Client: The target is a putative pre-16S rRNA nuclease from Alphaproteobacteria. Its site combines several strands with neighbouring helices and loops, and my starting design is a 70-residue minibinder.

Target: MRALIGLDLGEKTIGVAVSDSLLSVATPMETVKRRKFTLDAARLGEIIAERRVAGVVLGLPLNMDGSEGPRCQSTRAFARNFERLHPDLPITFWDERLSTVAAERALLEADTTRKRRAEVIDHVAAGYILQGVLDRLRVLRS

Starting binder: MKNKKIKKKLLKIIKKILKELKKAKGKERIRLYTDGFLLIIEELAWDYGSKEARFFYFEFKRYYRKKFGR

A model of the two together, with the target as the first chain:
């Protein structure tokens, strides 16, 4: 069975998490340092090929009232550009409020020892995004 | 090796969601789109070449764009 990946799109990084073969557990995998879209997409393309990815989930950072801010618009723009490069690869969004991403990111960021933790925070957040998706899928199958 | 029972179950749920989506309004539509896309992606993880799953993927995307202009 192919895997799923979850992405946490930041200004300077892309957090990546991957599912297991049973679509039960998300594992943080990598933080990609952003440079420009073509280089970032190339690295994600390598991960997609190596892990035999069947679908991509993008965290959608909605405001608490459900409205979209600038980060949501940039997430949607990234998805459109990535879809042009991978037209046969399903891409969907996951409302970050439906998982523990915001709470866990806040707890991680409150601890002040720094550079190593920023990299950990990014792909850990992607793990929470993807785990939220896997948990929903379990409910929908029941 | 794919479990054919799981595949049949997933496709049946996807079809049901699409029917409900055509009647749904407001926030219920957003939830149904999300659930539908997740199940389609799960079916493609089981069977990446599934023509039925890919048909539903493009149907959901087309219907989403029509209703939300995105």
């Amino acid at each position: 069975m192919r895997a799923l990946i979850g992405l946490d799109l930041g200004e300077k990084t892309i957090g990546v998490a991957v599912s297991d073969s049973l679509l039960s557990v998300a594992t943080p995998m990598e933080t990609v340092k952003r440079r420009k879209f073509t280089l970032d997409a190339a690295r994600l393309g390598e991960i997609i090929a190596e892990r035999r990815v069947a679908g991509v989930v993008l965290g959608l950072p909605l405001n608490m009232d459900g409205s979209e801010g600038p980060r949501c618009q940039s997430t949607r723009a990234f998805a459109r550009n990535f879809e042009r490069l991978h037209p046969d690869l399903p891409i969907t969004f996951w409302d970050e409020r439906l998982s523990t991403v915001a709470a866990e990111r806040a707890l991680l960021e409150a601890d002040t020892t720094r550079k190593r933790r920023a990299e950990v925070i990014d792909h850990v957040a992607a793990g929470y995004i993807l785990q939220g998706v896997l948990d929903r899928l379990r409910v929908l199958r029941s | 090796m794919k479990n054919k029972k799981i595949k049949k179950k997933l496709l049946k749920i996807i079809k049901k969601i699409l029917k409900e989506l055509k009647k749904a309004k407001g926030k219920e539509r957003i939830r149904l789109y999300t659930d539908g896309f997740l199940l389609i992606i799960e079916e493609l993880a089981w069977d990446y070449g599934s023509k039925e799953a890919r048909f539903f993927y493009f149907e959901f995307k087309r219907y989403y764009r029509k209703k939300f202009g995105r």

Consultant: Every structure and effect here comes from computational prediction, with no laboratory measurement. Each mutant is compared with the template, the best design so far.

Client: Is E to Q at binder position 42 likely to hurt the interaction?

Consultant: No, predicted binding stays about the same. E42, in the second helix, forms a salt bridge with target R141. Glutamine hydrogen-bonds to that arginine and rests against target L23 and L137, so a neutral polar partner seems sufficient. The template keeps E42.

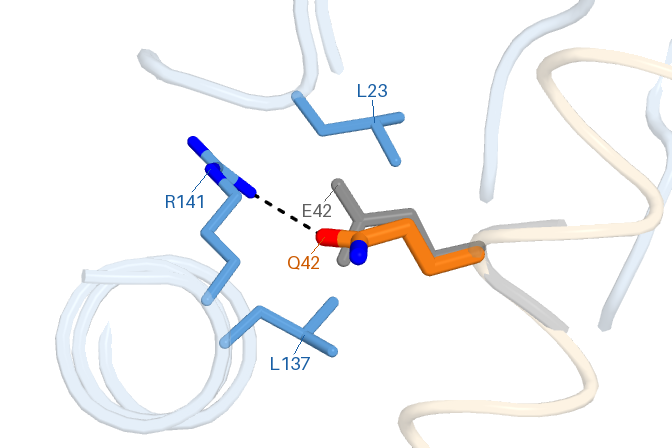
E to Q at position 42, with the old side chain gray, the new one orange, and target L23, L137 and R141 blue. The close-ups each come from a single predicted structure, whose polar contacts are dashed; a bond that most other predictions lack is treated as absent in the text.

Client: Does Y to N at position 48 make a stronger binder or a weaker one?

Consultant: A weaker one, by prediction. This loop tyrosine lies against target R2 and A54. The smaller asparagine reaches only R2, suggesting that the ring supplies useful packing.

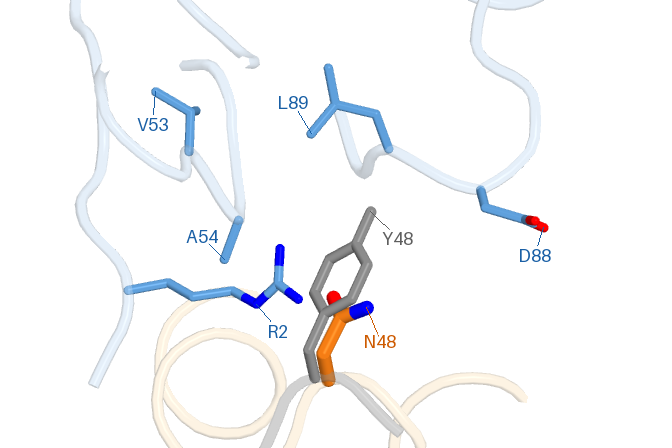
Y to N at position 48, near target R2 and A54.

Client: Does I to K at position 41 enhance affinity?

Consultant: No, computed affinity is comparable. I41, in the second helix, touches target L4 and P90. Lysine keeps L4, perhaps through its hydrocarbon stem, and trades P90 for target A54. Binder R54 gains a salt bridge with target D88, while binder A45 loses its backbone hydrogen bond to target R2. These changes may offset each other, and I41 stays.

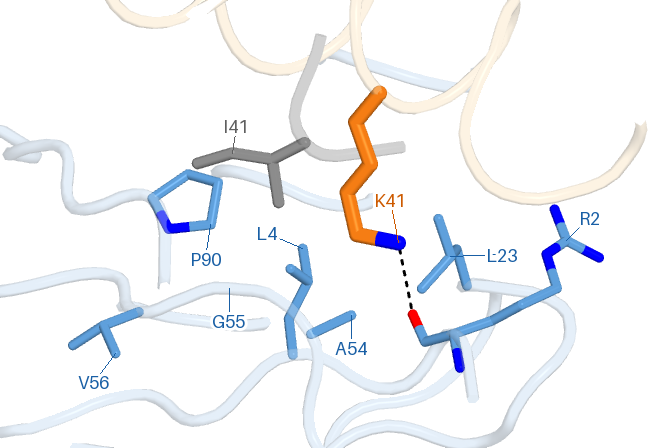
I to K at position 41, near target L4, A54 and P90.

Client: Would Y to E at position 48 hurt the interaction?

Consultant: Yes, it is predicted to. Glutamate forms a salt bridge with target R2 but gives up tyrosine's packing against R2 and A54. Charge pairing apparently cannot replace the ring.

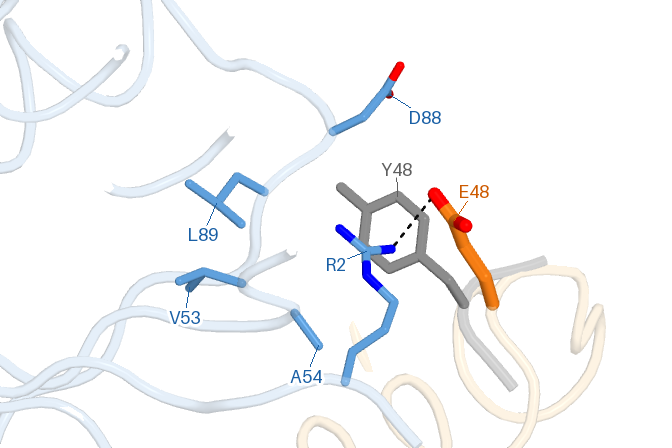
Y to E at position 48, beside target R2 and A54.

Client: Which better describes the mutant with Y to R at position 48, stronger or weaker?

Consultant: Weaker, as modelled. Arginine touches target R2 but brings two positive charges together and misses target A54. Contacts also change elsewhere, though losing A54 is common to these three replacements.

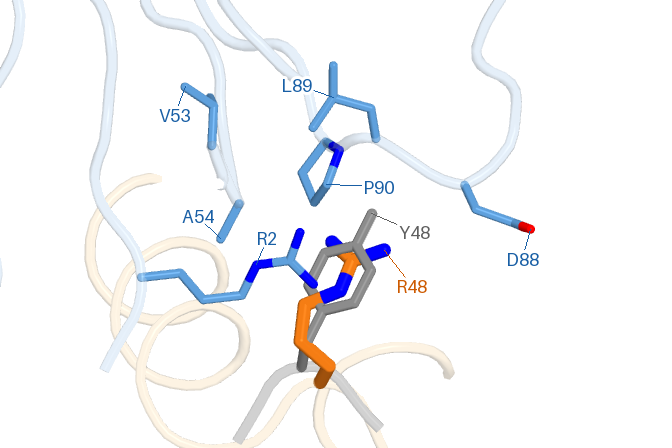
Y to R at position 48, with target R2, A54 and D88.

Client: Does L to I at position 38 raise affinity over the template?

Consultant: Yes, predicted affinity rises. From the second helix, leucine contacts target V133, R136 and L137. Isoleucine keeps these and adds target W94 and L140, so branching nearer the backbone may fit this largely hydrophobic patch better. Among other gains, binder Y64 hydrogen-bonds to target R76. This mutant becomes the template.

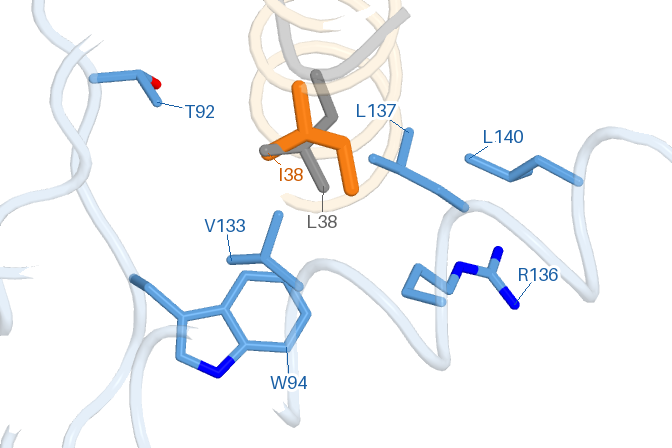
L to I at position 38, among target W94, V133, R136, L137 and L140.

Client: Could you tell me whether E to L at position 42 is likely to hurt?

Consultant: Yes, the predicted loss is large. Leucine still touches target L137 and R141, but loses target L23 and the salt bridge. Binder K9 also loses its hydrogen bond to the R141 backbone. Since glutamine is tolerated in the starting design, polarity seems to matter more than charge.

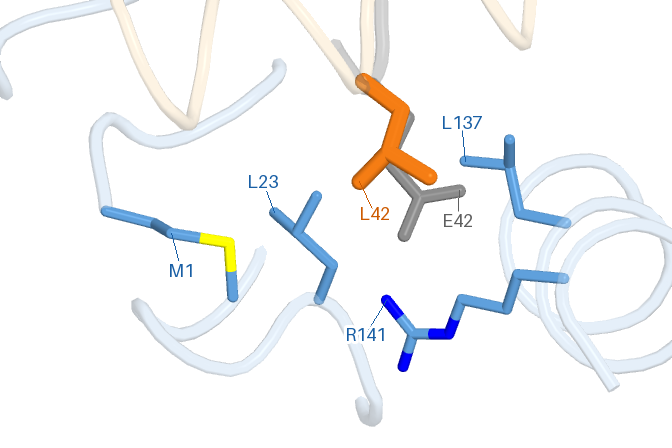
E to L at position 42, near target L23, L137 and R141.

Client: Is the binder stronger or weaker with I to M at position 41?

Consultant: Stronger, in the prediction. In this template, isoleucine meets target L4, G55, P90 and T92. Methionine retains them and reaches target I91, probably because its longer, flexible chain follows the strand surface. Although binder I38 loses contact with target W94, the edit is carried forward.

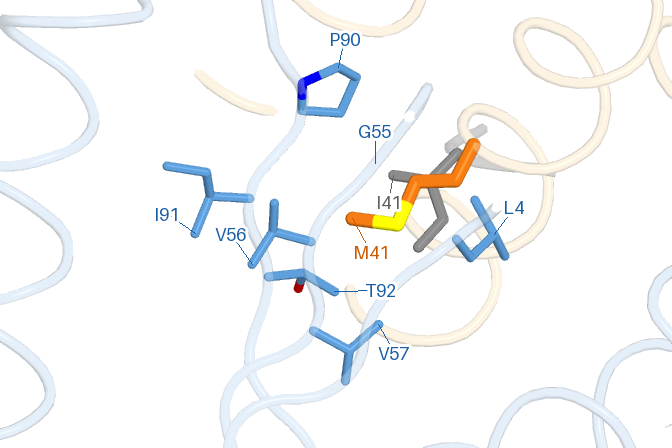
I to M at position 41, against target L4, G55, P90, I91 and T92.

Client: Does Y to F at position 33 enhance affinity?

Consultant: Yes, computed affinity is enhanced. The edit removes a hydroxyl in the second helix, but neither ring has a lasting contact with the target, so contacts do not explain the gain. F33 joins I38 and M41 in the template.

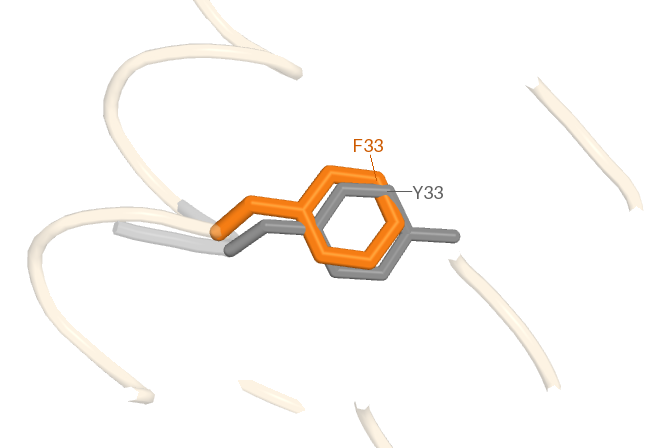
Y to F at position 33, with no target residue near enough to draw.

Client: Is Y to N at position 57 likely to harm binding?

Consultant: Yes, predicted binding falls sharply. Y57, in the third helix, rests on target P90 and hydrogen-bonds to the backbone of target I91. Asparagine keeps the P90 contact but loses the bond, presumably for lack of reach. Binder Y48 also parts from target A54.

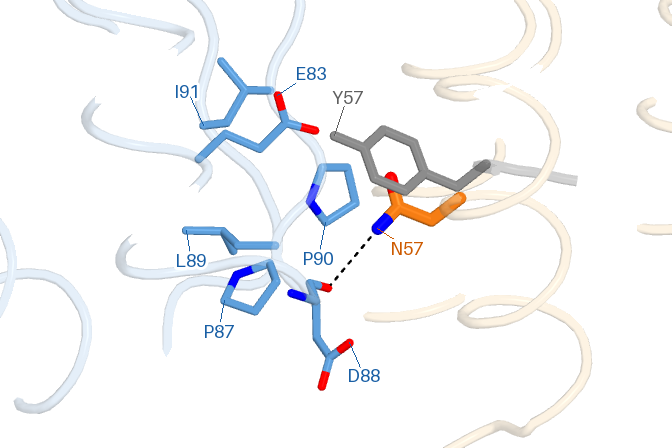
Y to N at position 57, beside target P90 and I91.

Client: Which describes R to F at position 70, a stronger binder or a weaker one?

Consultant: A far weaker one, as modelled. Either terminal residue only grazes target R76, so local contacts offer little explanation. The binder shifts on the target, with its T34 gaining hydrogen bonds to target T92 and F93, while its I38 and L39 lose target L140 and L137, respectively.

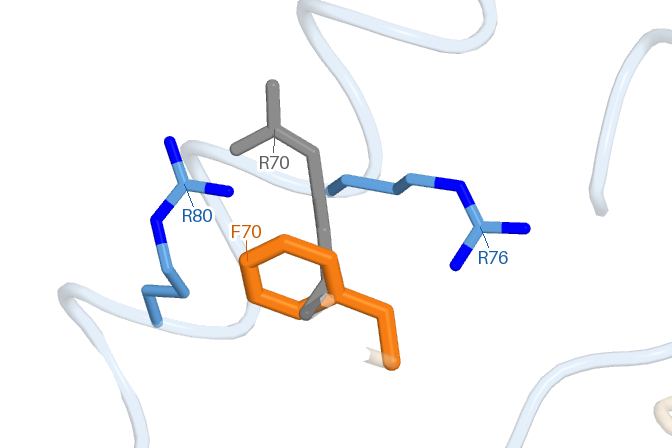
R to F at position 70, with target R76 and R80.

Client: Does I to A at position 38 improve affinity?

Consultant: No, expected affinity is greatly diminished. Isoleucine spans target V133, R136, L137 and L140, whereas alanine reaches only L137. The binder moves, and its M41 loses target G55 and V57. A methyl group is probably too small to anchor the helix here.

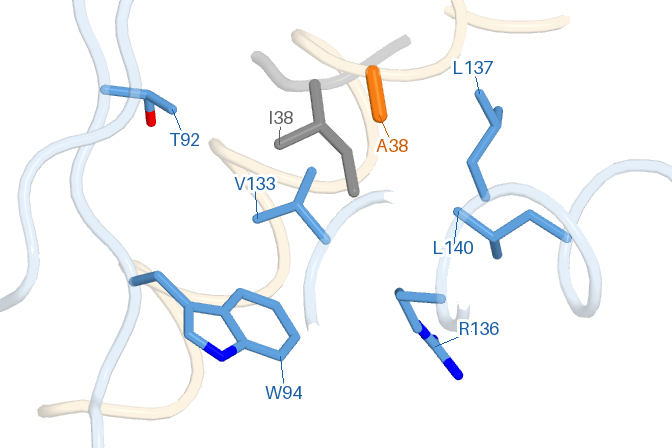
I to A at position 38, among target V133, R136, L137 and L140.

Client: Would Y to T at position 48 hurt the interaction?

Consultant: Yes, severely, according to the prediction. Tyrosine's contacts with target R2 and A54 disappear, threonine finds no stable partner, and the binder settles differently. A short, branched side chain seems unable to cover the same surface.

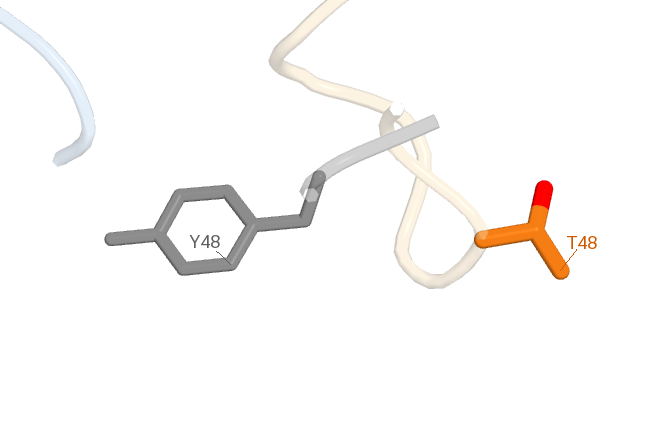
Y to T at position 48, with the template overlaid on the mutant's pose and no target residue near enough to draw.

Client: Does A to N at position 45 give a stronger or a weaker binder?

Consultant: A much weaker one is predicted. A45, in the second helix, sits against target R2, and their backbones share a hydrogen bond. Asparagine merely brushes target M1 and R2, the bond is lost, and the binder is displaced. Its extra bulk may prevent the backbones from approaching.

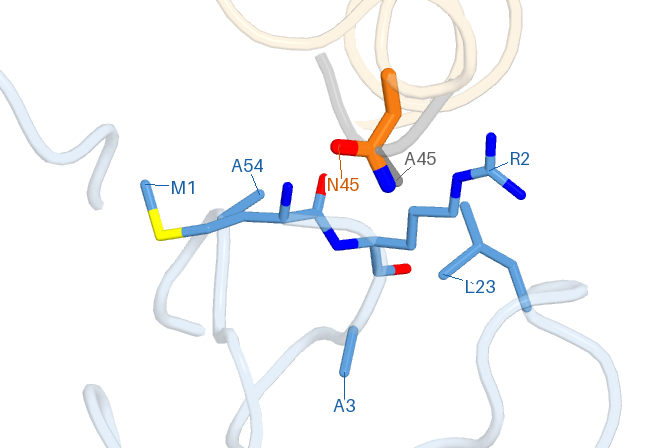
A to N at position 45, near target M1 and R2.

Client: Does F to E at position 58 show enhanced affinity?

Consultant: No, predicted affinity is comparable. F58, in the third helix, only skims target D88, and glutamate makes no persistent contact. The position appears peripheral, and the template keeps F58.

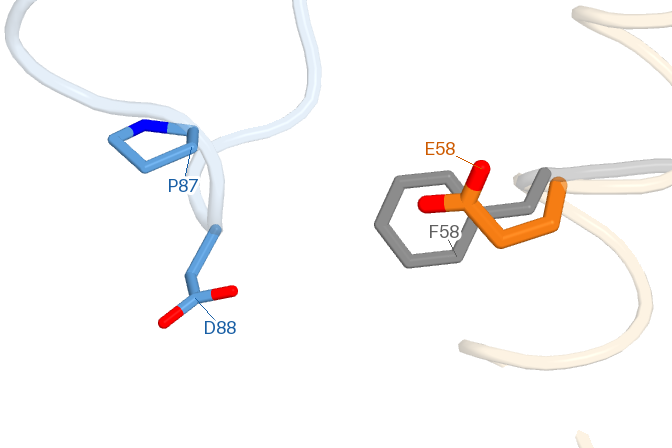
F to E at position 58, with target P87 and D88.

Client: On the present template, is E to L at position 42 likely to hurt?

Consultant: Yes, the predicted loss is again large. Glutamate touches target L23 and L137 and pairs with target R141. The mutant cannot be placed reliably on the target, so its contacts are unknown, though losing the polar partner for R141 is a plausible cause.

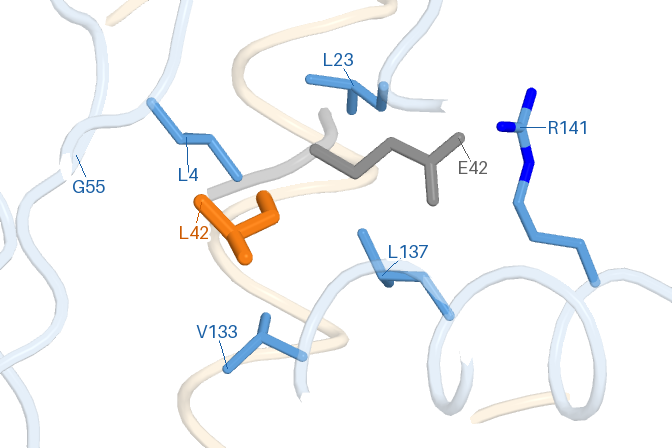
E to L at position 42, with target L4, L23, L137 and R141.

Client: Is the mutant with F to A at position 37 stronger or weaker?

Consultant: Weaker, by prediction. Both residues touch target T92 from the second helix, but alanine offers less surface, which may explain the decline. Binder Y64 also loses its hydrogen bond to target R76, and new packing by binder A45 and W46 apparently does not compensate.

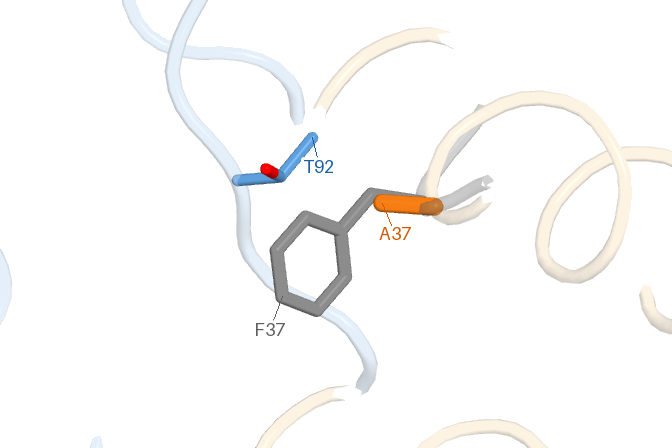
F to A at position 37, beside target T92.

Client: Which design is best overall?

Consultant: The one combining L to I at position 38, I to M at position 41 and Y to F at position 33. It is predicted to bind far better than the start, with a confidently modelled interface.

Final binder: MKNKKIKKKLLKIIKKILKELKKAKGKERIRLFTDGFILIMEELAWDYGSKEARFFYFEFKRYYRKKFGR

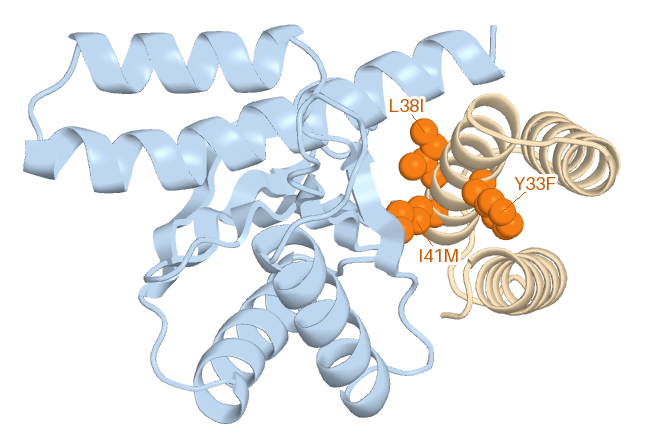
The final complex, with the target pale blue, the binder pale orange, and the changed side chains F33, I38 and M41 as orange spheres.

Client: What does this target want from a binder?

Consultant: The predictions favor a hydrophobic core on the binder's second helix: branched I38 against target V133, L137 and L140, flexible M41 across target L4, P90 and I91, and bulky F37 on target T92. They also prefer phenylalanine at position 33, for unclear reasons.

Around that core, they favor a polar partner for target R141 at position 42, and small A45 where the backbones meet at target R2. Tyrosine suits both position 48, covering target R2 and A54, and position 57, reaching the backbone of target I91.

They disfavor alanine at 37 or 38, leucine at 42, asparagine at 45 or 57, and phenylalanine at 70, as well as giving up the ring at 48, even for a salt bridge.